Mutating a minibinder against receptor-type tyrosine-protein phosphatase beta

The target was a fibronectin type-III domain of human receptor-type tyrosine-protein phosphatase beta: PSPVKDIGISTKANSLLISWSHGSGNVERYRLMLMDKGILVHGGVVDKHATSYAFHGLTPGYLYNLTVMTEAAGLQNYRWKLVRTA

The starting binder was a 71-residue design: FESLTELWANFFREIGGFMKEVEERVEKEPPDDIEPSKKDDKLMHKYFKEFQKRNKKDIKELAKKEKAKSQ

The predicted pose of the binder on its target:
Amino acid sequence: PSPVKDIGISTKANSLLISWSHGSGNVERYRLMLMDKGILVHGGVVDKHATSYAFHGLTPGYLYNLTVMTEAAGLQNYRWKLVRTA
Amino acid sequence: FESLTELWANFFREIGGFMKEVEERVEKEPPDDIEPSKKDDKLMHKYFKEFQKRNKKDIKELAKKEKAKSQ
């Protein structure tokens, strides 16, 4: 599967709303991973039709690694960004 | 590993030093979201491919398990 084309982020003090555009190829699910210095803080899995996901309960003003994984048939790809809460 | 989320969490933990270096460098920049540099992205991709090779069997097994649960 291809990575998502874009990642859009809407930030608040303790939440992040993540949006993306589907990449090309077959995708069975998306895996959302939010990390702090390599440590998973929150994770989520959404189906192939989803284009958004929200993280809640975050620390304001904190820098996170956001990774969006695309998965199909035991194959995966990813796109990543760094994002700061308000 | 019991899930793909746990497996990939382990990946990011293994490269935690790299993640910390990137975060510390970016901490000094003003924007709310930041594209990784081309250098950082290239290193991340190298680590990703190396981890996939090492864990090929586990990834396949867990993907099969997750697909069965979603049916």

The site lay mostly on the target's strands. It offered nonpolar side chains, including M33, M35, M69, L63, Y78, W80 and L82, along with charged ones such as R31, K81 and R84 and a loop carrying K37 and G38. The binder met it with two helices and the loop joining them. Its first helix ran from target R31, past the methionines, to L63 and R84. Its connecting loop lay beside target K81 and L82, and its second helix covered target W80, Y78 and Q76.

Nothing was measured in a lab: every structure was computed, and every effect was judged from those predictions. Each variant was built on the best design up to that point, called the current lead, and compared with it. Mutations always refer to the binder.

1. Q52E changed a glutamine on the second helix that only grazed target Q76. The predicted effect was positive, and this variant became the current lead. E52 formed a hydrogen bond with Q76. Glutamate is nearly the same shape as glutamine, but its charged carboxylate is a stronger hydrogen-bond acceptor, which probably made it a better partner for the target's amide.

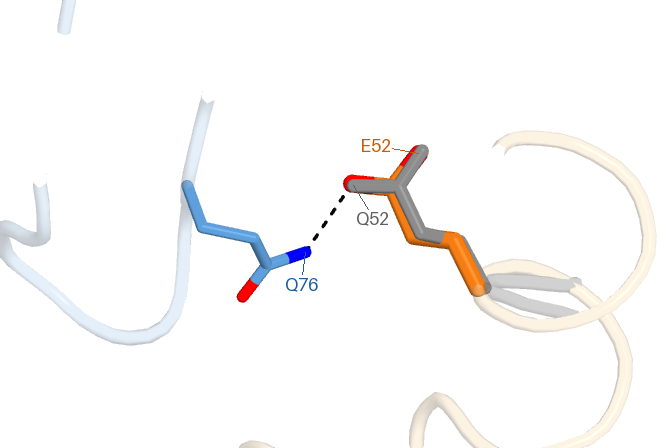
Q52E is shown beside target Q76, with the old side chain in gray, the new one in orange and the target's residues in blue. In every panel, a dashed line is a polar contact in that particular model; the description keeps to bonds found in a majority of the models.

2. E27A shortened a first-helix glutamate that formed a salt bridge with target R84. The mutation was predicted to be harmless but no improvement, so the current lead stayed. A27 could not pair charges, though its backbone made a hydrogen bond to R84. The salt bridge may have been worth little because water competes well for charged groups at the edge of an interface.

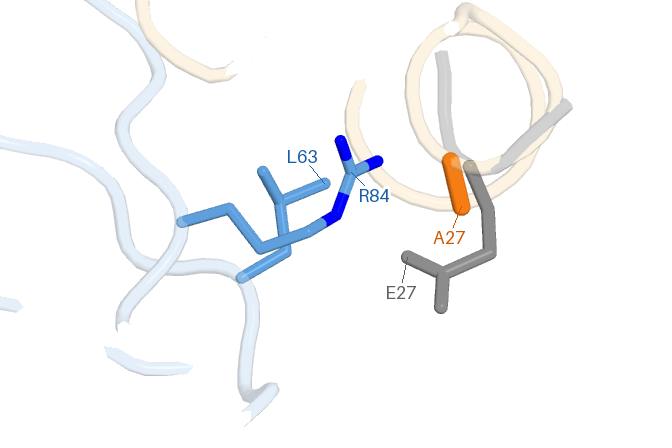
E27A is shown with target L63 and R84.

3. V26A+E27A combined that mutation with a smaller side chain at the preceding position, where valine rested against target L63 and L82. The predicted effect was neutral, and neither mutation was kept. Both alanines made only glancing contact with the target. Meanwhile, binder V22 reached L82 and the backbone of binder E29 bonded to R84, so neighbors may have made up for what this end of the helix gave up.

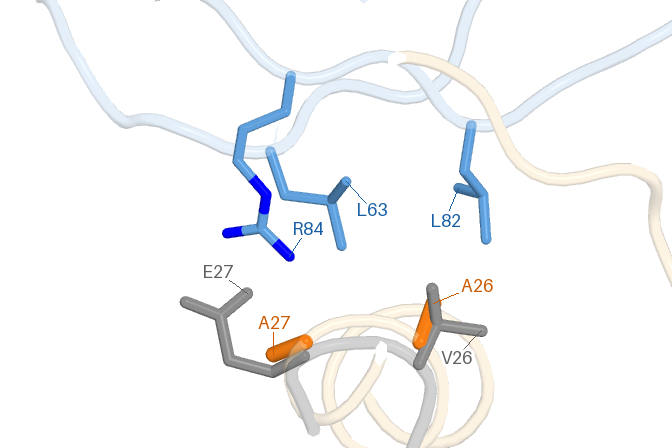
V26A+E27A is shown with target L63, L82 and R84.

4. D32N removed the charge from a loop residue whose backbone was hydrogen-bonded to the backbone of target R84. It was expected neither to help nor to hurt, and was not carried forward. N32 preserved that bond and also leaned on R84. A bond between backbones does not directly involve the side chain, which probably explains why such a similar residue served equally well.

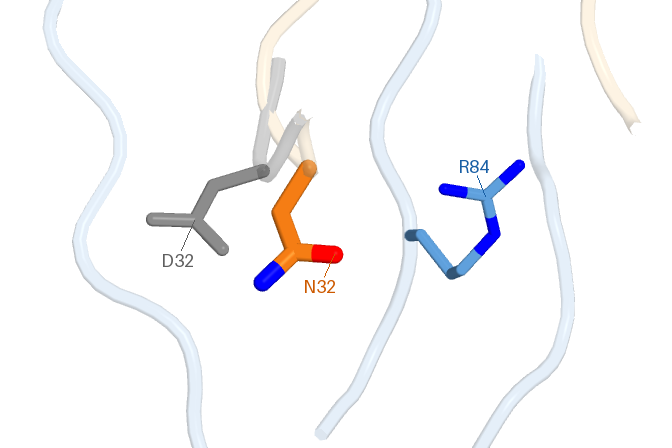
D32N is shown next to target R84.

5. E29L put a nonpolar side chain at the end of the first helix, where glutamate had only brushed target R84. Predicted binding was essentially unchanged, and the current lead stood. L29 was just as loosely associated with R84. Leucine is most useful when it can bury itself against other nonpolar groups, and this position apparently offered no such partner.

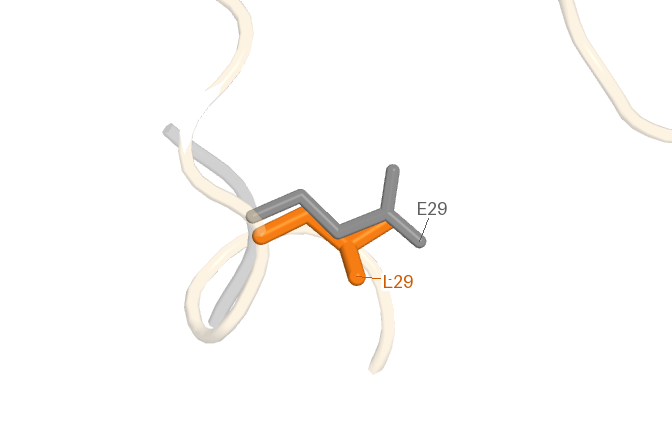
E29L is shown with no target residue near enough to be drawn.

6. F1P+P30A altered the binder's first residue and a proline in the connecting loop, neither of which had lasting contact with the target. The pair was predicted to be helpful, and the current lead became Q52E+F1P+P30A. The new residues also stayed clear of the target, but the loop's contacts shifted. Binder I34 settled against target L82, while binder D32 lost its backbone bond to R84 and binder D33 lost its salt bridge with K81. These changes do not clearly explain the gain. Proline restricts backbone geometry, so adding one and removing another may have acted through the binder's shape, but neither mutation can be credited separately.

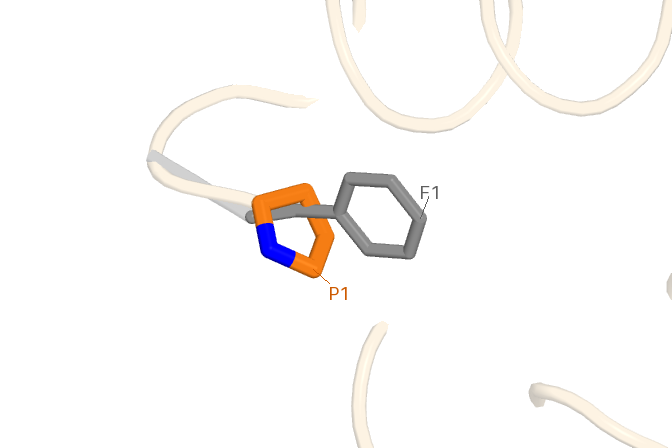
F1P is shown without target residues, since none lay close enough.

7. K56R exchanged one positive side chain for another at a second-helix position with no steady target contact. The predicted effect was negligible, and the mutation was dropped. R56 found no partner on the target either. Arginine offers more hydrogen-bond donors than lysine, but they presumably had nothing useful to reach.

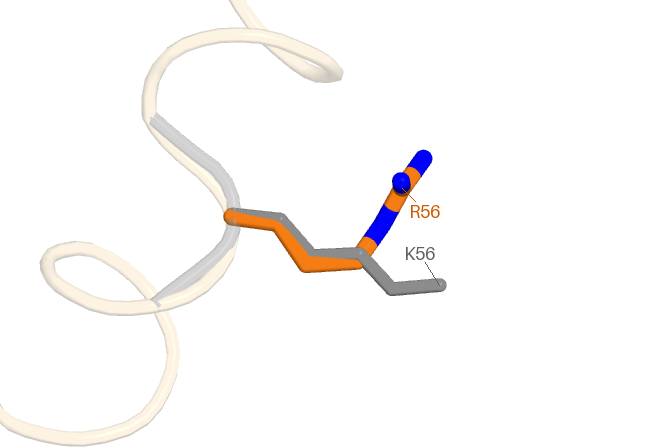
K56R is shown with no target residue within drawing range.

8. L4A+F12R changed two nonpolar residues on the first helix. L4 lay against target R31, and F12 sat among target M33, M35, G38 and T67. The predicted effect was strongly negative, and the current lead was retained. A4 hardly reached R31, while R12 still met M33 and M35 but contacted L40 in place of G38 and T67. Binder R13 lost its backbone bond to G38, and binder A9 and M19 lost contact with L40 and K37, respectively. The likeliest cause was putting a charge among methionines that had suited an aromatic ring, although the loss of L4 could also have contributed.

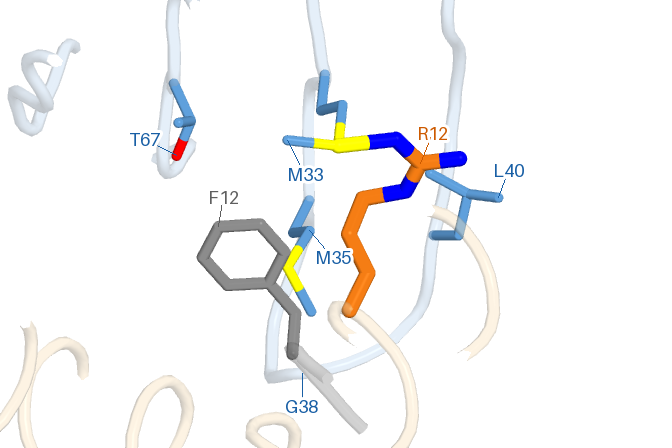
F12R is shown among target M33, M35, G38, L40 and T67.

9. E23Q+V26A neutralized a first-helix glutamate and trimmed the valine that touched target L63 and L82. E23 had contacted L63, formed a salt bridge with target K37 and bonded to its backbone, but it also lay near the like charge of target D36. Together the mutations were predicted to be harmless, with no gain to justify keeping them. Q23 hydrogen-bonded to D36 and to the backbones of K37 and L63, while A26 scarcely touched the leucines. Losing a repulsion along with an attraction may have made position 23 an even trade.

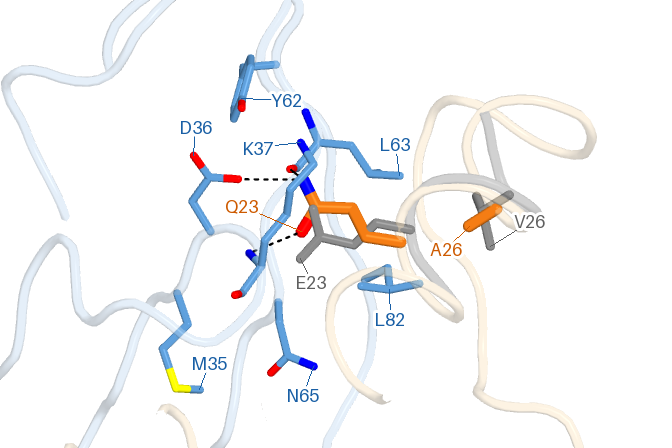
E23Q+V26A is shown with target residues including D36, K37, L63 and L82.

10. M44H+E66D changed two positions on the second helix. M44 lay against target Y78 and W80, while E66 formed salt bridges with target R29 and R31 and sat near the like charge of E71. This variant was expected to hurt binding and was set aside. H44 still touched both aromatic residues and added hydrogen bonding to Y78, whereas the shorter D66 held R31 but lost R29. Several first-helix contacts also disappeared, including that of binder F18 with W80. A rigid, polar histidine may have fitted the aromatic surface less well than flexible methionine, but the lost salt bridge was another possible cause.

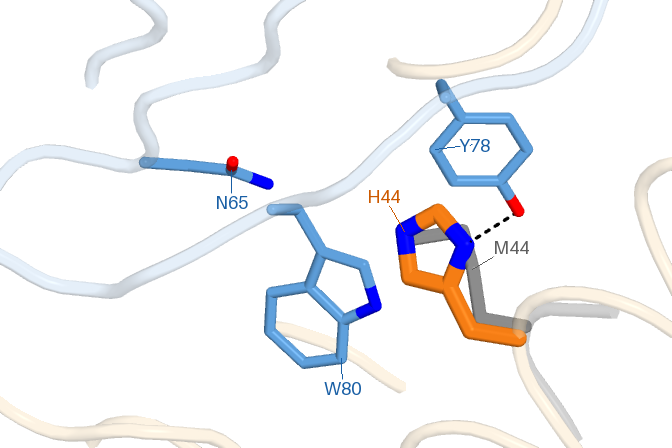
M44H is shown with target N65, Y78 and W80.

11. K60L replaced a second-helix lysine that had no persistent contact with the target. The predicted effect was neutral, leaving the current lead in place. L60 reached target G74, in a loop. Glycine has no side chain to pack around a leucine, so the new contact probably buried too little surface to matter.

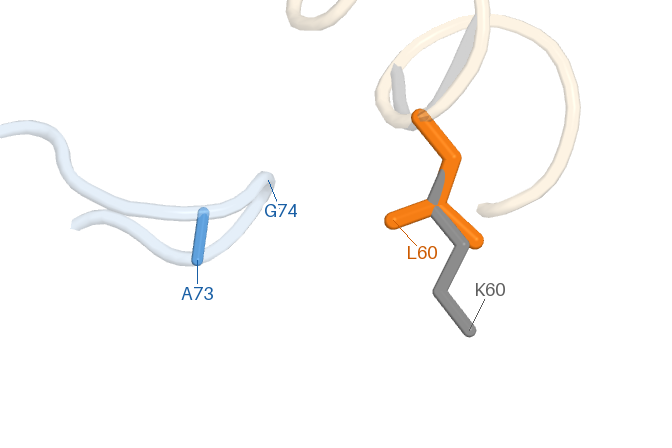
K60L is shown near target A73 and G74.

12. E23Q, now alone, changed the glutamate that paired with target K37 and sat close to target D36. It was not expected to help or hurt appreciably, and was not adopted. Q23 again bonded to D36 and the backbones of K37 and L63, while packing against those last two residues. An amide can both donate and accept hydrogen bonds, which suits this mixed environment, but the benefit seemingly only offset the missing salt bridge.

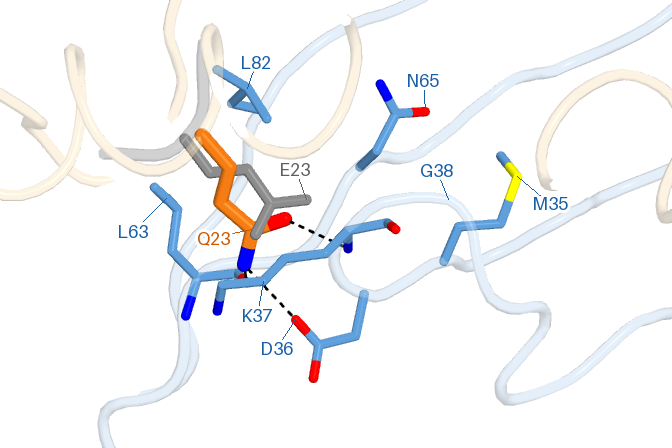
E23Q is shown with nearby target residues, among them D36, K37 and L63.

13. D58E lengthened an acidic side chain on the second helix that made no steady target contact. The prediction showed no real change, so D58 stayed. E58 did not engage the target either. Glutamate generally favors helices more than aspartate does, but any such advantage did not appear to reach the interface.

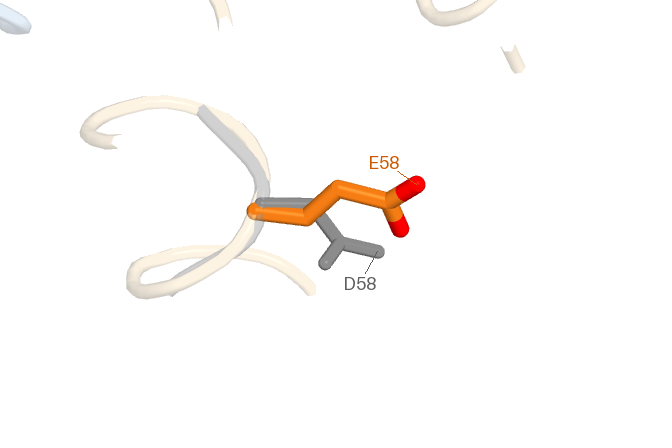
D58E is shown alone because no target residue was close enough to draw.

14. D40V+M44V placed two valines early in the second helix, where D40 had touched target W80 and M44 had spanned target Y78 and W80. The pair was predicted to be harmful and was discarded. V40 only skimmed W80, and V44 contacted Y78 alone. The first helix shifted too: binder F12 left M33 and G38 and picked up W80, and binder R13 lost its backbone bond to G38. Valine is short, branches near the backbone and is a mediocre helix former, so poorer coverage of W80 or a disturbed helix could explain the result. Both variants that replaced M44 fared worse, although each carried a second mutation.

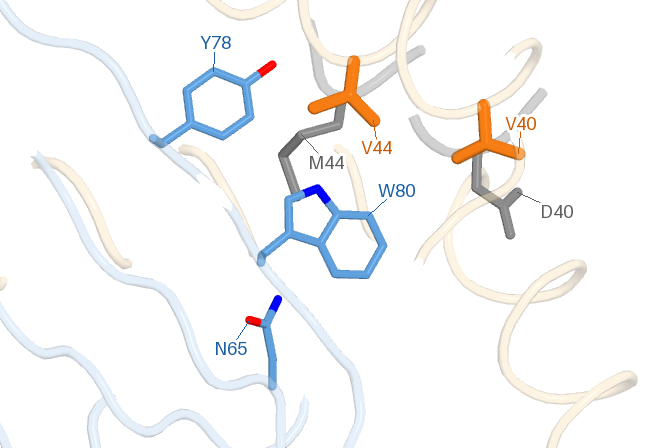
D40V+M44V is shown with target N65, Y78 and W80.

15. E23Q+E27A removed two negative charges from the first helix. E23 had paired with target K37, and E27 had paired with target R84 while touching L63. The predicted effect was neutral, and the current lead was unchanged. Q23 made its hydrogen bonds to D36, K37 and L63, and A27 bonded to R84 through its backbone. Even losing both salt bridges was tolerated, suggesting that these hydrogen bonds were adequate substitutes.

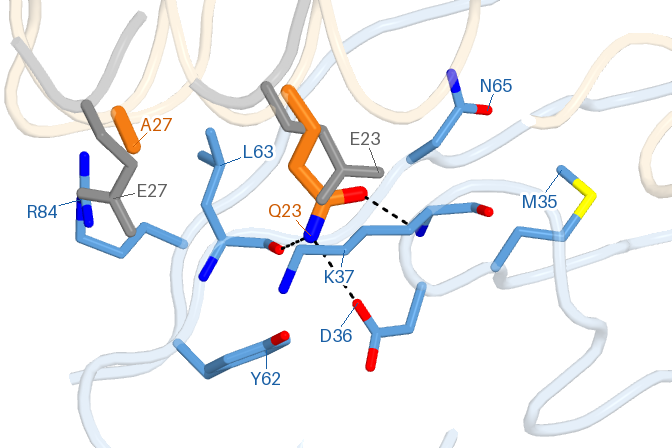
E23Q+E27A is shown with target residues including D36, K37, L63 and R84.

16. E23Q+K56R changed the glutamate beside target D36 and K37 together with a lysine that lay away from the target. The combination was predicted to be harmless without being helpful, and was not kept. Q23 bonded to D36 and the backbones of K37 and L63, and R56 remained unengaged. Each mutation had been neutral alone, and their contacts gave no reason to expect cooperation.

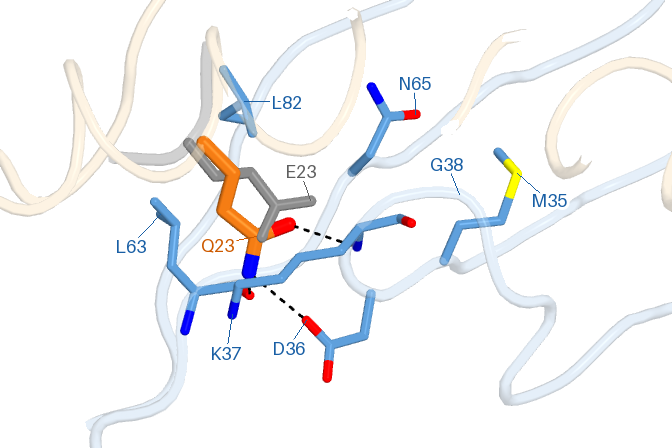
E23Q is shown in this variant with its target neighbors, including D36, K37 and L63.

The best design overall was the variant from step 6, carrying F1P+P30A+Q52E. It had a confidently modelled interface and was predicted to bind better than the starting design: PESLTELWANFFREIGGFMKEVEERVEKEAPDDIEPSKKDDKLMHKYFKEFEKRNKKDIKELAKKEKAKSQ

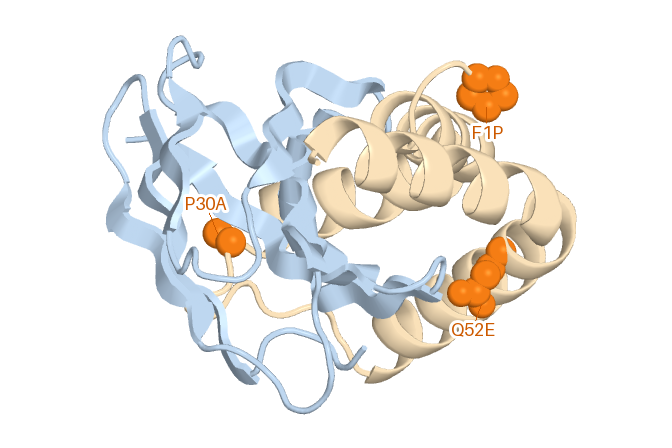
The whole final complex is shown with the target in pale blue, the binder in pale orange and the side chains that differ from the start as orange spheres.

The predictions favored a binder that covered the target's nonpolar strand surface with large, nonpolar side chains. That meant an aromatic residue at binder position 12 against target M33 and M35, and a long, flexible one at position 44 across target Y78 and W80. Binder L4 against target R31, D40 against W80 and an E66 long enough to reach both R29 and R31 were also worth retaining, because the paired mutations left the blame unresolved. Binder W8 and F48 covered target M69 and Q76, and the backbone of binder R13 bonded to target G38, though those positions were never varied.

Among polar contacts, the predictions favored glutamate at position 52 as a hydrogen-bond partner for target Q76. They also preferred P1 and A30 as a pair, for reasons the contacts left unclear. Position 23 accepted glutamate or glutamine, positions 26 and 27 tolerated alanine, and the substitutions at 29, 32, 56, 58 and 60 offered no predicted gain. The changes to avoid, on this computed evidence, were those that put a charge into the methionine patch or placed short or polar residues at position 44 over Y78 and W80.